Scientist: Which surface does this nanobody cover on the sporulation protein CsgA from Virgibacillus? Here are the sequences, each numbered sequentially rather than by an antibody scheme.

Target: MKVDGVKTIKHTLLYLRESLANYTKDELGLAIYQKIETQNYKTEEEFVQNLDAKEVDYLDSLLKEEINYANSAKDTIRTHQLNEIYELLF

Starting binder: QVQLQESGGGSVQAGGSLTLSCAASGYTSSLKRSGWFRQAPGKENEGVAAISRITGRATYADSVKGRFTISRDNAKDTVYLRMNSLKPEDTAIYYCASAERRAESREEYQYWGQGTQVTVSS

Folding the sequences together gives this model.
Amino acid sequence: MKVDGVKTIKHTLLYLRESLANYTKDELGLAIYQKIETQNYKTEEEFVQNLDAKEVDYLDSLLKEEINYANSAKDTIRTHQLNEIYELLF
Amino acid sequence: QVQLQESGGGSVQAGGSLTLSCAASGYTSSLKRSGWFRQAPGKENEGVAAISRITGRATYADSVKGRFTISRDNAKDTVYLRMNSLKPEDTAIYYCASAERRAESREEYQYWGQGTQVTVSS
Repeated sequence: MKVDGVKTIKHTLLYLRESLANYTKDELGLAIYQKIETQNYKTEEEFVQNLDAKEVDYLDSLLKEEINYANSAKDTIRTHQLNEIYELLF
Repeated sequence: QVQLQESGGGSVQAGGSLTLSCAASGYTSSLKRSGWFRQAPGKENEGVAAISRITGRATYADSVKGRFTISRDNAKDTVYLRMNSLKPEDTAIYYCASAERRAESREEYQYWGQGTQVTVSS
């Protein structure tokens, strides 16, 4: 079943959360994971605006790697979803 | 497509302040990133400050942190660089640049102004 014509911030953040689950041993990875779990952001912009500078730098490096992996695996949906956050960081 | 015009340059004594403006016109709704670059005679072009049009997050070169502030007014399609505590080393032509996508290096910026001269005398 597809959700026709409507994307929500929850879908984008769920893809990001899935990637972050492998990084929660790092303090910054865990901090970002907890923000997704505990906050109700209305937009991707709002989520990014609530990251501090260290979290932005950490997430930038993480997303570079995760997008490369998703693209190599030809997972176009995941590549697109992760890139919506990546484009906002810088 | 997009045209950028700098203004606000000029001459000032060391310790002084200036504010540069960069007005964008044309298809400006596509812009995601704006920045300021500078070039002194005989030196390489360097990034000074950049700002996300989407989030308002700013970044700065180490040489200007704490002295310069980049800001935006999306309603006016204008980006500003407020320069405080100016030093002779800040003397340069300052260029506004913008991009329709994420940009981290000079080569990734698509649109450029003609430049405005800033001169700081000791």

Colleague: It covers a mostly helical patch, where the target's V48, V56, Y86, L88 and terminal F90 lie among the acidic E45, D60 and E87. Every structure and binding verdict here comes from computation, not measurement.

Scientist: What does T55G+R102L do to the binder?

Colleague: It is predicted to impair binding severely. T55 in CDR2 rested on the target's V48, while R102 in CDR3 formed a salt bridge with D60, hydrogen-bonded to Y86 and E87, and lay against F90. Glycine has no side chain and leucine no charge, so either could explain why no reliable pose emerges.

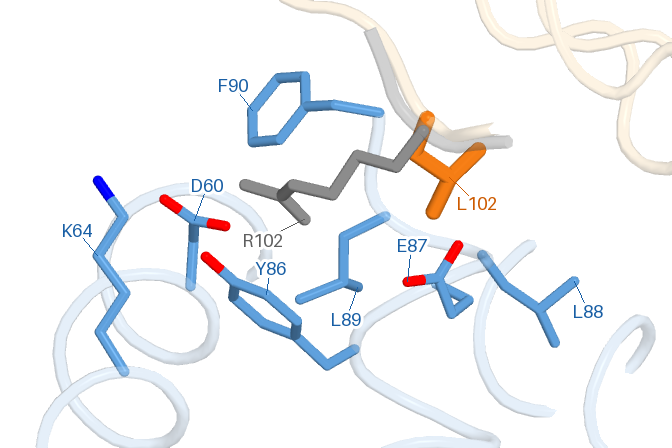
R102L laid onto the earlier pose near target D60, Y86, E87 and F90, with the old side chain gray, the new orange and the target blue. The close-ups each come from a single predicted structure, whose polar contacts are dashed; the text counts only contacts that most of the models share.

Scientist: What about I54Q+T55M?

Colleague: That design is predicted to bind more weakly than the start. I54 in CDR2 sat against the target's E45 and L88. Polar glutamine may suit that spot poorly, or methionine may crowd it, but the pose is too uncertain to tell.

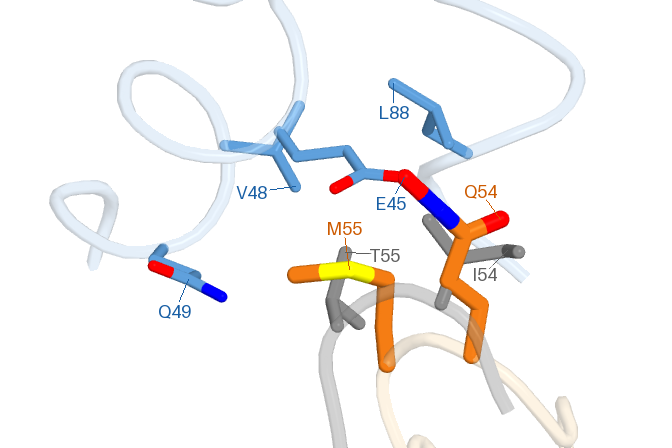
I54Q+T55M beside target E45, V48, Q49 and L88.

Scientist: And R102Y+E104R?

Colleague: Weaker binding is predicted, with no dependable pose. Replacing E104 in CDR3 removes a negative charge near the target's D60, which sounds helpful, but tyrosine cannot reproduce R102's salt bridge.

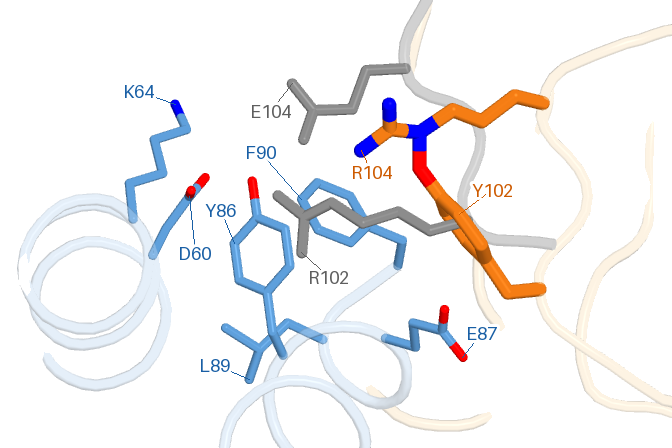
R102Y+E104R near target D60, K64, Y86 and E87.

Scientist: How does T55I+R57K fare?

Colleague: Predicted binding is about unchanged, so the start remains the running best. Isoleucine touches the target's Q49, V56 and L89 as well as V48. Lysine, also in CDR2, stays against V56 and trades arginine's hydrogen bond to the L51 backbone for a salt bridge with D57. Gains and losses may cancel.

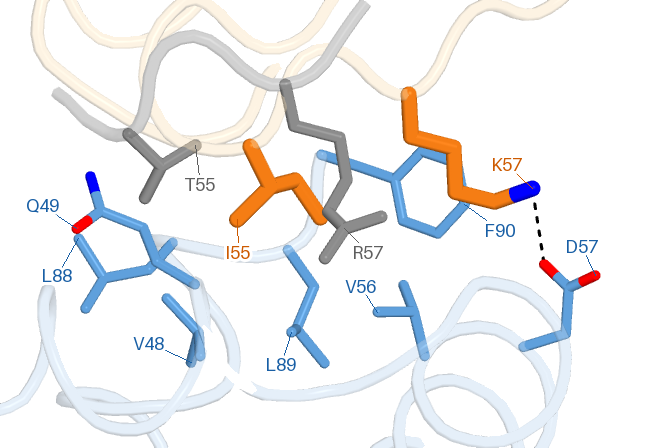
T55I+R57K among target V48, V56, D57 and L89.

Scientist: What happens with R102K+E104Y?

Colleague: The pair is predicted to impair binding, and its placement is unresolved. Lysine keeps the charge but lacks arginine's flat, hydrogen-bonding guanidinium group. That may matter against the target's Y86 and E87, though the tyrosine could also be responsible.

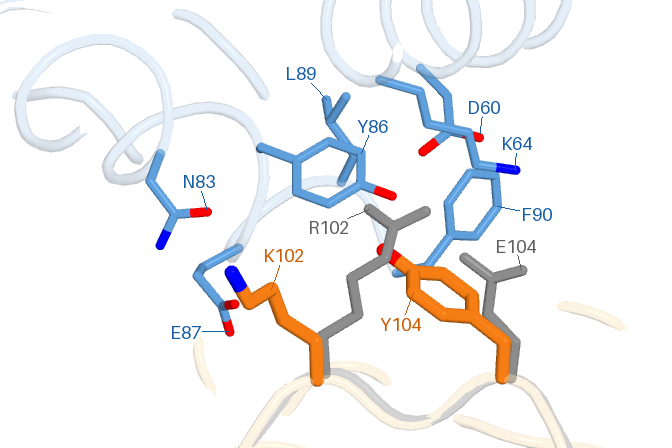
R102K+E104Y laid onto the earlier pose near target D60, Y86 and E87.

Scientist: What about R33P alone?

Colleague: It is predicted to improve binding and becomes the running best. R33 in CDR1 leaned on the target's F90, which proline only grazes. Meanwhile, the binder's T55 gains packing and a hydrogen bond with L89, and R57 a salt bridge with D60. Removing a long side chain may let CDR2 settle better.

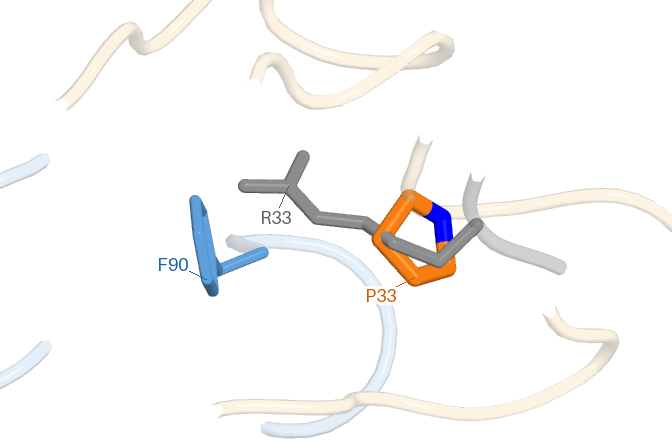
R33P beside target F90.

Scientist: And adding R57L+A103W?

Colleague: Binding is predicted to be far weaker, without a credible pose. Leucine forfeits R57's salt bridges to the target's D57 and D60. Tryptophan also adds bulk in CDR3, where alanine just brushed F90.

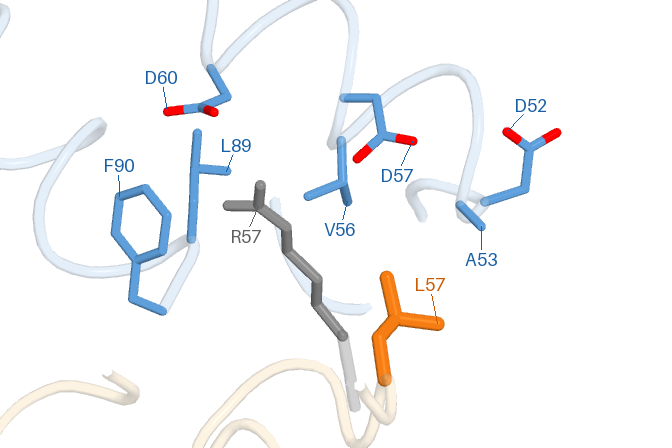
R57L near target V56, D57, D60 and F90.

Scientist: What does S52M do?

Colleague: This single change is predicted to impair binding sharply. S52 in CDR2 sat against the target's F90. No trustworthy pose remains, but I infer that methionine is too long for that space.

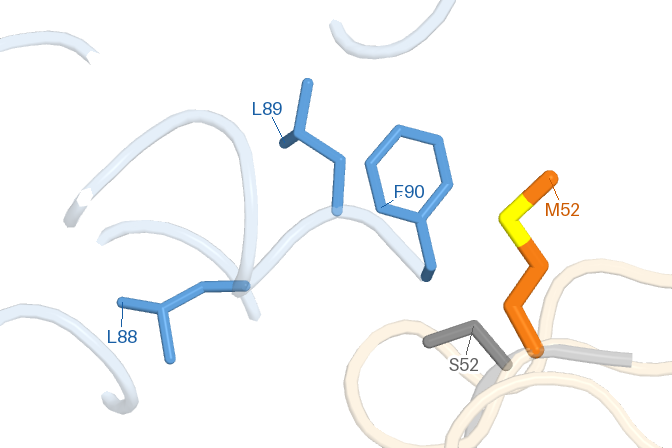
S52M beside target L88, L89 and F90.

Scientist: And S52A+T55S?

Colleague: That design is predicted to bind much more tightly and is the new running best. Alanine keeps the contact with the target's F90. Serine shifts from V48 to V56 while retaining the hydrogen bond to L89's backbone. The binder's I54 now reaches V48 and R57 reaches A53, though R57's bridge to D60 and T59's contact with F90 disappear. Smaller side chains may fit more snugly, but neither change can claim the credit alone.

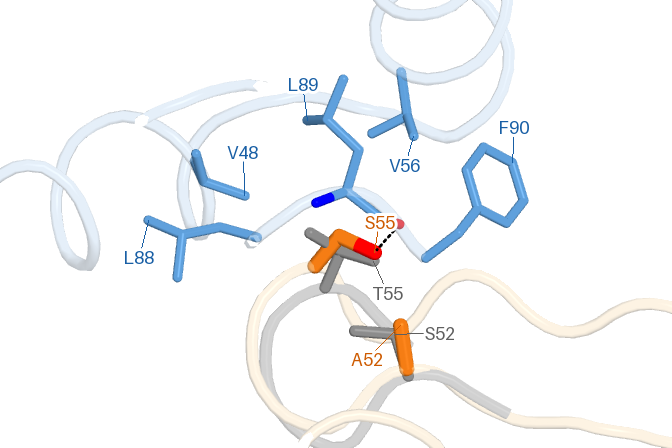
S52A+T55S among target V48, V56, L89 and F90.

Scientist: How about K32L+P33S?

Colleague: Together they are predicted to improve binding, and both carry forward. In CDR1, lysine scarcely reached the target's E87 and L88, whereas leucine nestles against L88, a plausible hydrophobic gain. Serine, like proline, only skims F90, and the binder's T59 regains contact with that ring.

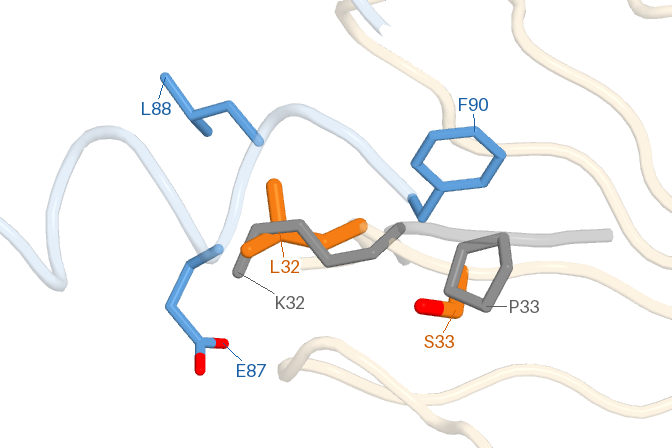
K32L+P33S near target E87, L88 and F90.

Scientist: What follows from I54V+R57Y?

Colleague: It is predicted to bind more weakly than the running best. The shorter valine loses the target's Q49. Tyrosine loses A53 and offers D57 a hydrogen bond in place of a salt bridge. A new bridge from the binder's R53 to E45 apparently does not compensate.

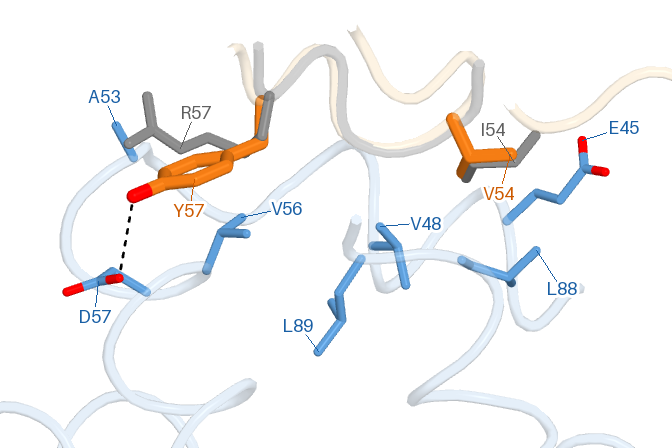
I54V+R57Y near target E45, V48, V56 and D57.

Scientist: And S55N+R57S?

Colleague: These changes are predicted to impair binding heavily, leaving the pose undetermined. S55 was hydrogen-bonded to the backbone of the target's L88 and L89, an arrangement asparagine might disturb. Serine at 57 cannot supply arginine's charge to D57.

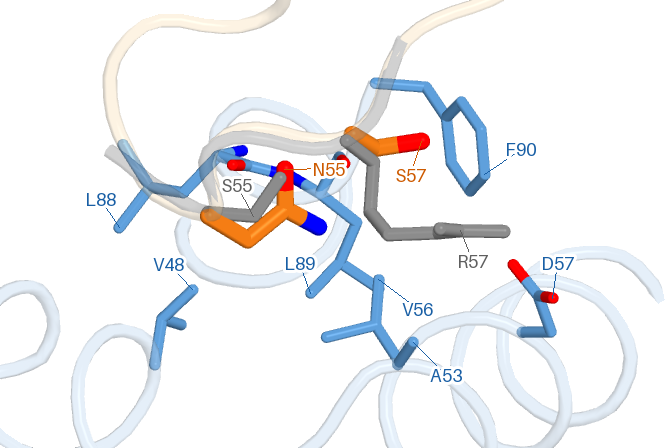
S55N+R57S laid onto the earlier pose near target V56, D57, L88 and L89.

Scientist: What about L32S+A58T?

Colleague: The prediction is weaker binding. Serine abandons the target's L88, and the binder's S55 loses its backbone hydrogen bond to that residue, although S33 gains one to F90. Position 58 in CDR2 makes no lasting contact either way, so losing leucine seems the likelier cause.

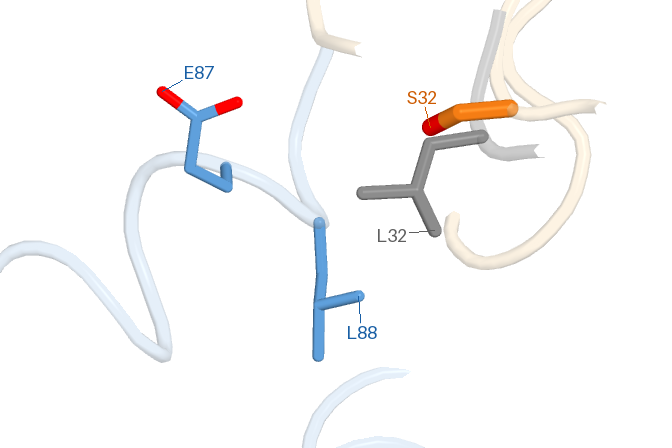
L32S beside target E87 and L88.

Scientist: How does R57N+R102T do?

Colleague: It is predicted to bind far more weakly, and no convincing pose appears. Short neutral residues replace the arginines that paired with the target's D57 and D60 and flanked F90, probably costing both attraction and packing.

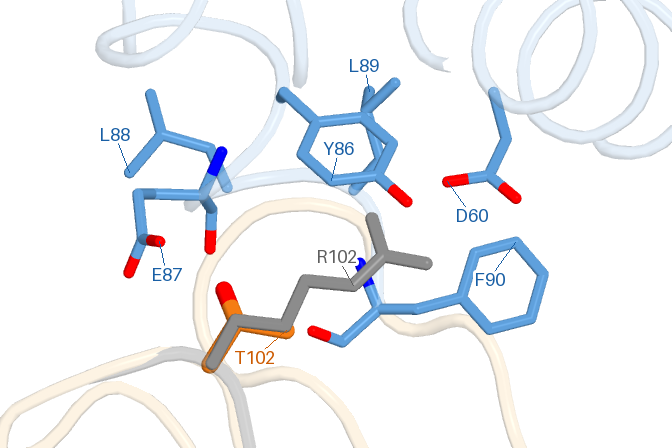
R102T laid onto the earlier pose near target D60, Y86, E87 and F90.

Scientist: And R101Y?

Colleague: That change is predicted to impair binding. R101 in CDR3 formed a salt bridge with the target's E87, which tyrosine hardly reaches, and the binder's R57 slips off A53. With nothing else changed, this suggests the charge pair matters.

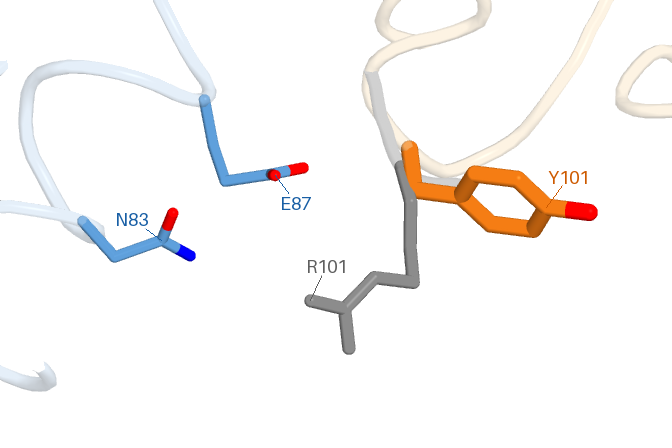
R101Y near target N83 and E87.

Scientist: What about R57F+R101N?

Colleague: Binding is predicted to weaken. Phenylalanine preserves the contacts with the target's A53, V56 and F90 but cannot pair with D57's charge, and asparagine gives up the bridge to E87. Packing alone seems insufficient.

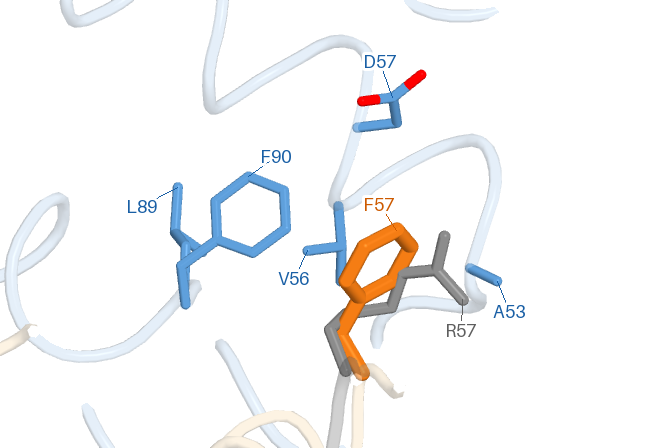
R57F against target A53, V56, D57 and F90.

Scientist: And S55G+T59G?

Colleague: The design is predicted to bind much more weakly, with no settled pose. The glycines remove S55's side chain from the target's V56 and L89, and T59's from F90. They may also loosen CDR2.

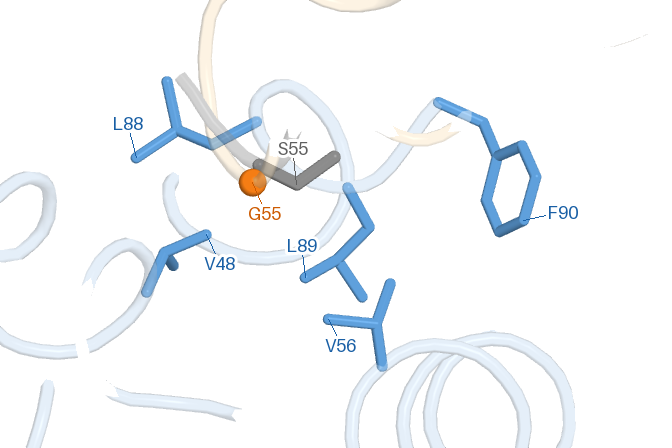
S55G laid onto the earlier pose near target V56, L88, L89 and F90.

Scientist: What does L32R+R57S give?

Colleague: It is predicted to impair binding greatly. Arginine at 32 trades the target's L88 for a salt bridge with E45. Serine keeps F90 and hydrogen-bonds to L89's backbone, but loses A53, V56 and D57, while the binder's S55 also leaves V56. The new polar contacts apparently cannot replace those lost.

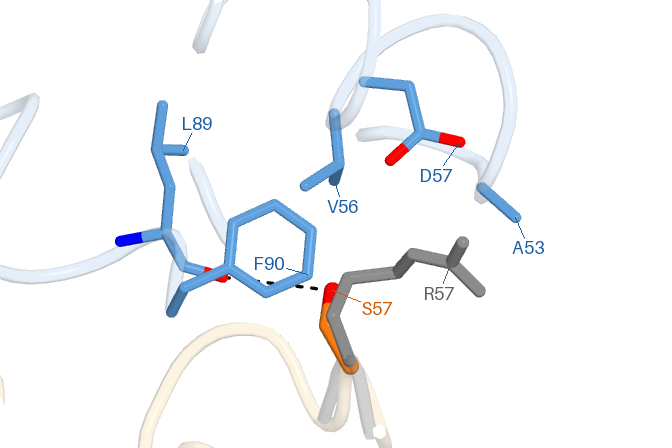
R57S near target A53, V56, D57, L89 and F90.

Scientist: Which design is best overall?

Colleague: The one carrying K32L+R33S+S52A+T55S, which is predicted to bind much more tightly than the start and has a confidently modelled interface.

Its sequence: QVQLQESGGGSVQAGGSLTLSCAASGYTSSLLSSGWFRQAPGKENEGVAAIARISGRATYADSVKGRFTISRDNAKDTVYLRMNSLKPEDTAIYYCASAERRAESREEYQYWGQGTQVTVSS

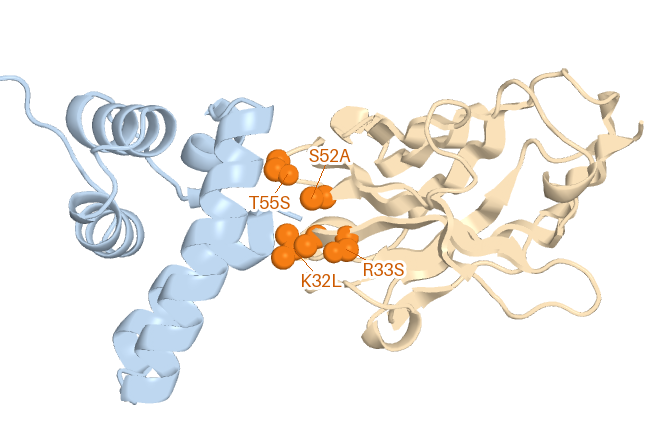
The final complex, with the target pale blue, the binder pale orange and side chains differing from the start as orange spheres.

Scientist: So what does this target want from a binder?

Colleague: The predictions favor hydrophobic contact bordered by positive charge. That means leucine at binder position 32 against the target's L88, isoleucine at 54 against V48 and L88, and small alanine at 52 with threonine at 59 against F90. Serine at 55 hydrogen-bonds to the target's backbone, and position 33 does better with proline or serine than arginine. Arginines at 57, 101 and 102 pair with the target's D57, E87 and D60, respectively.

The predictions disfavor bulk at 52, glycine at 55, neutral residues at 57 or 101, and replacing R102. Only the warnings at 52 and 101 rest on single changes, so the others are less certain.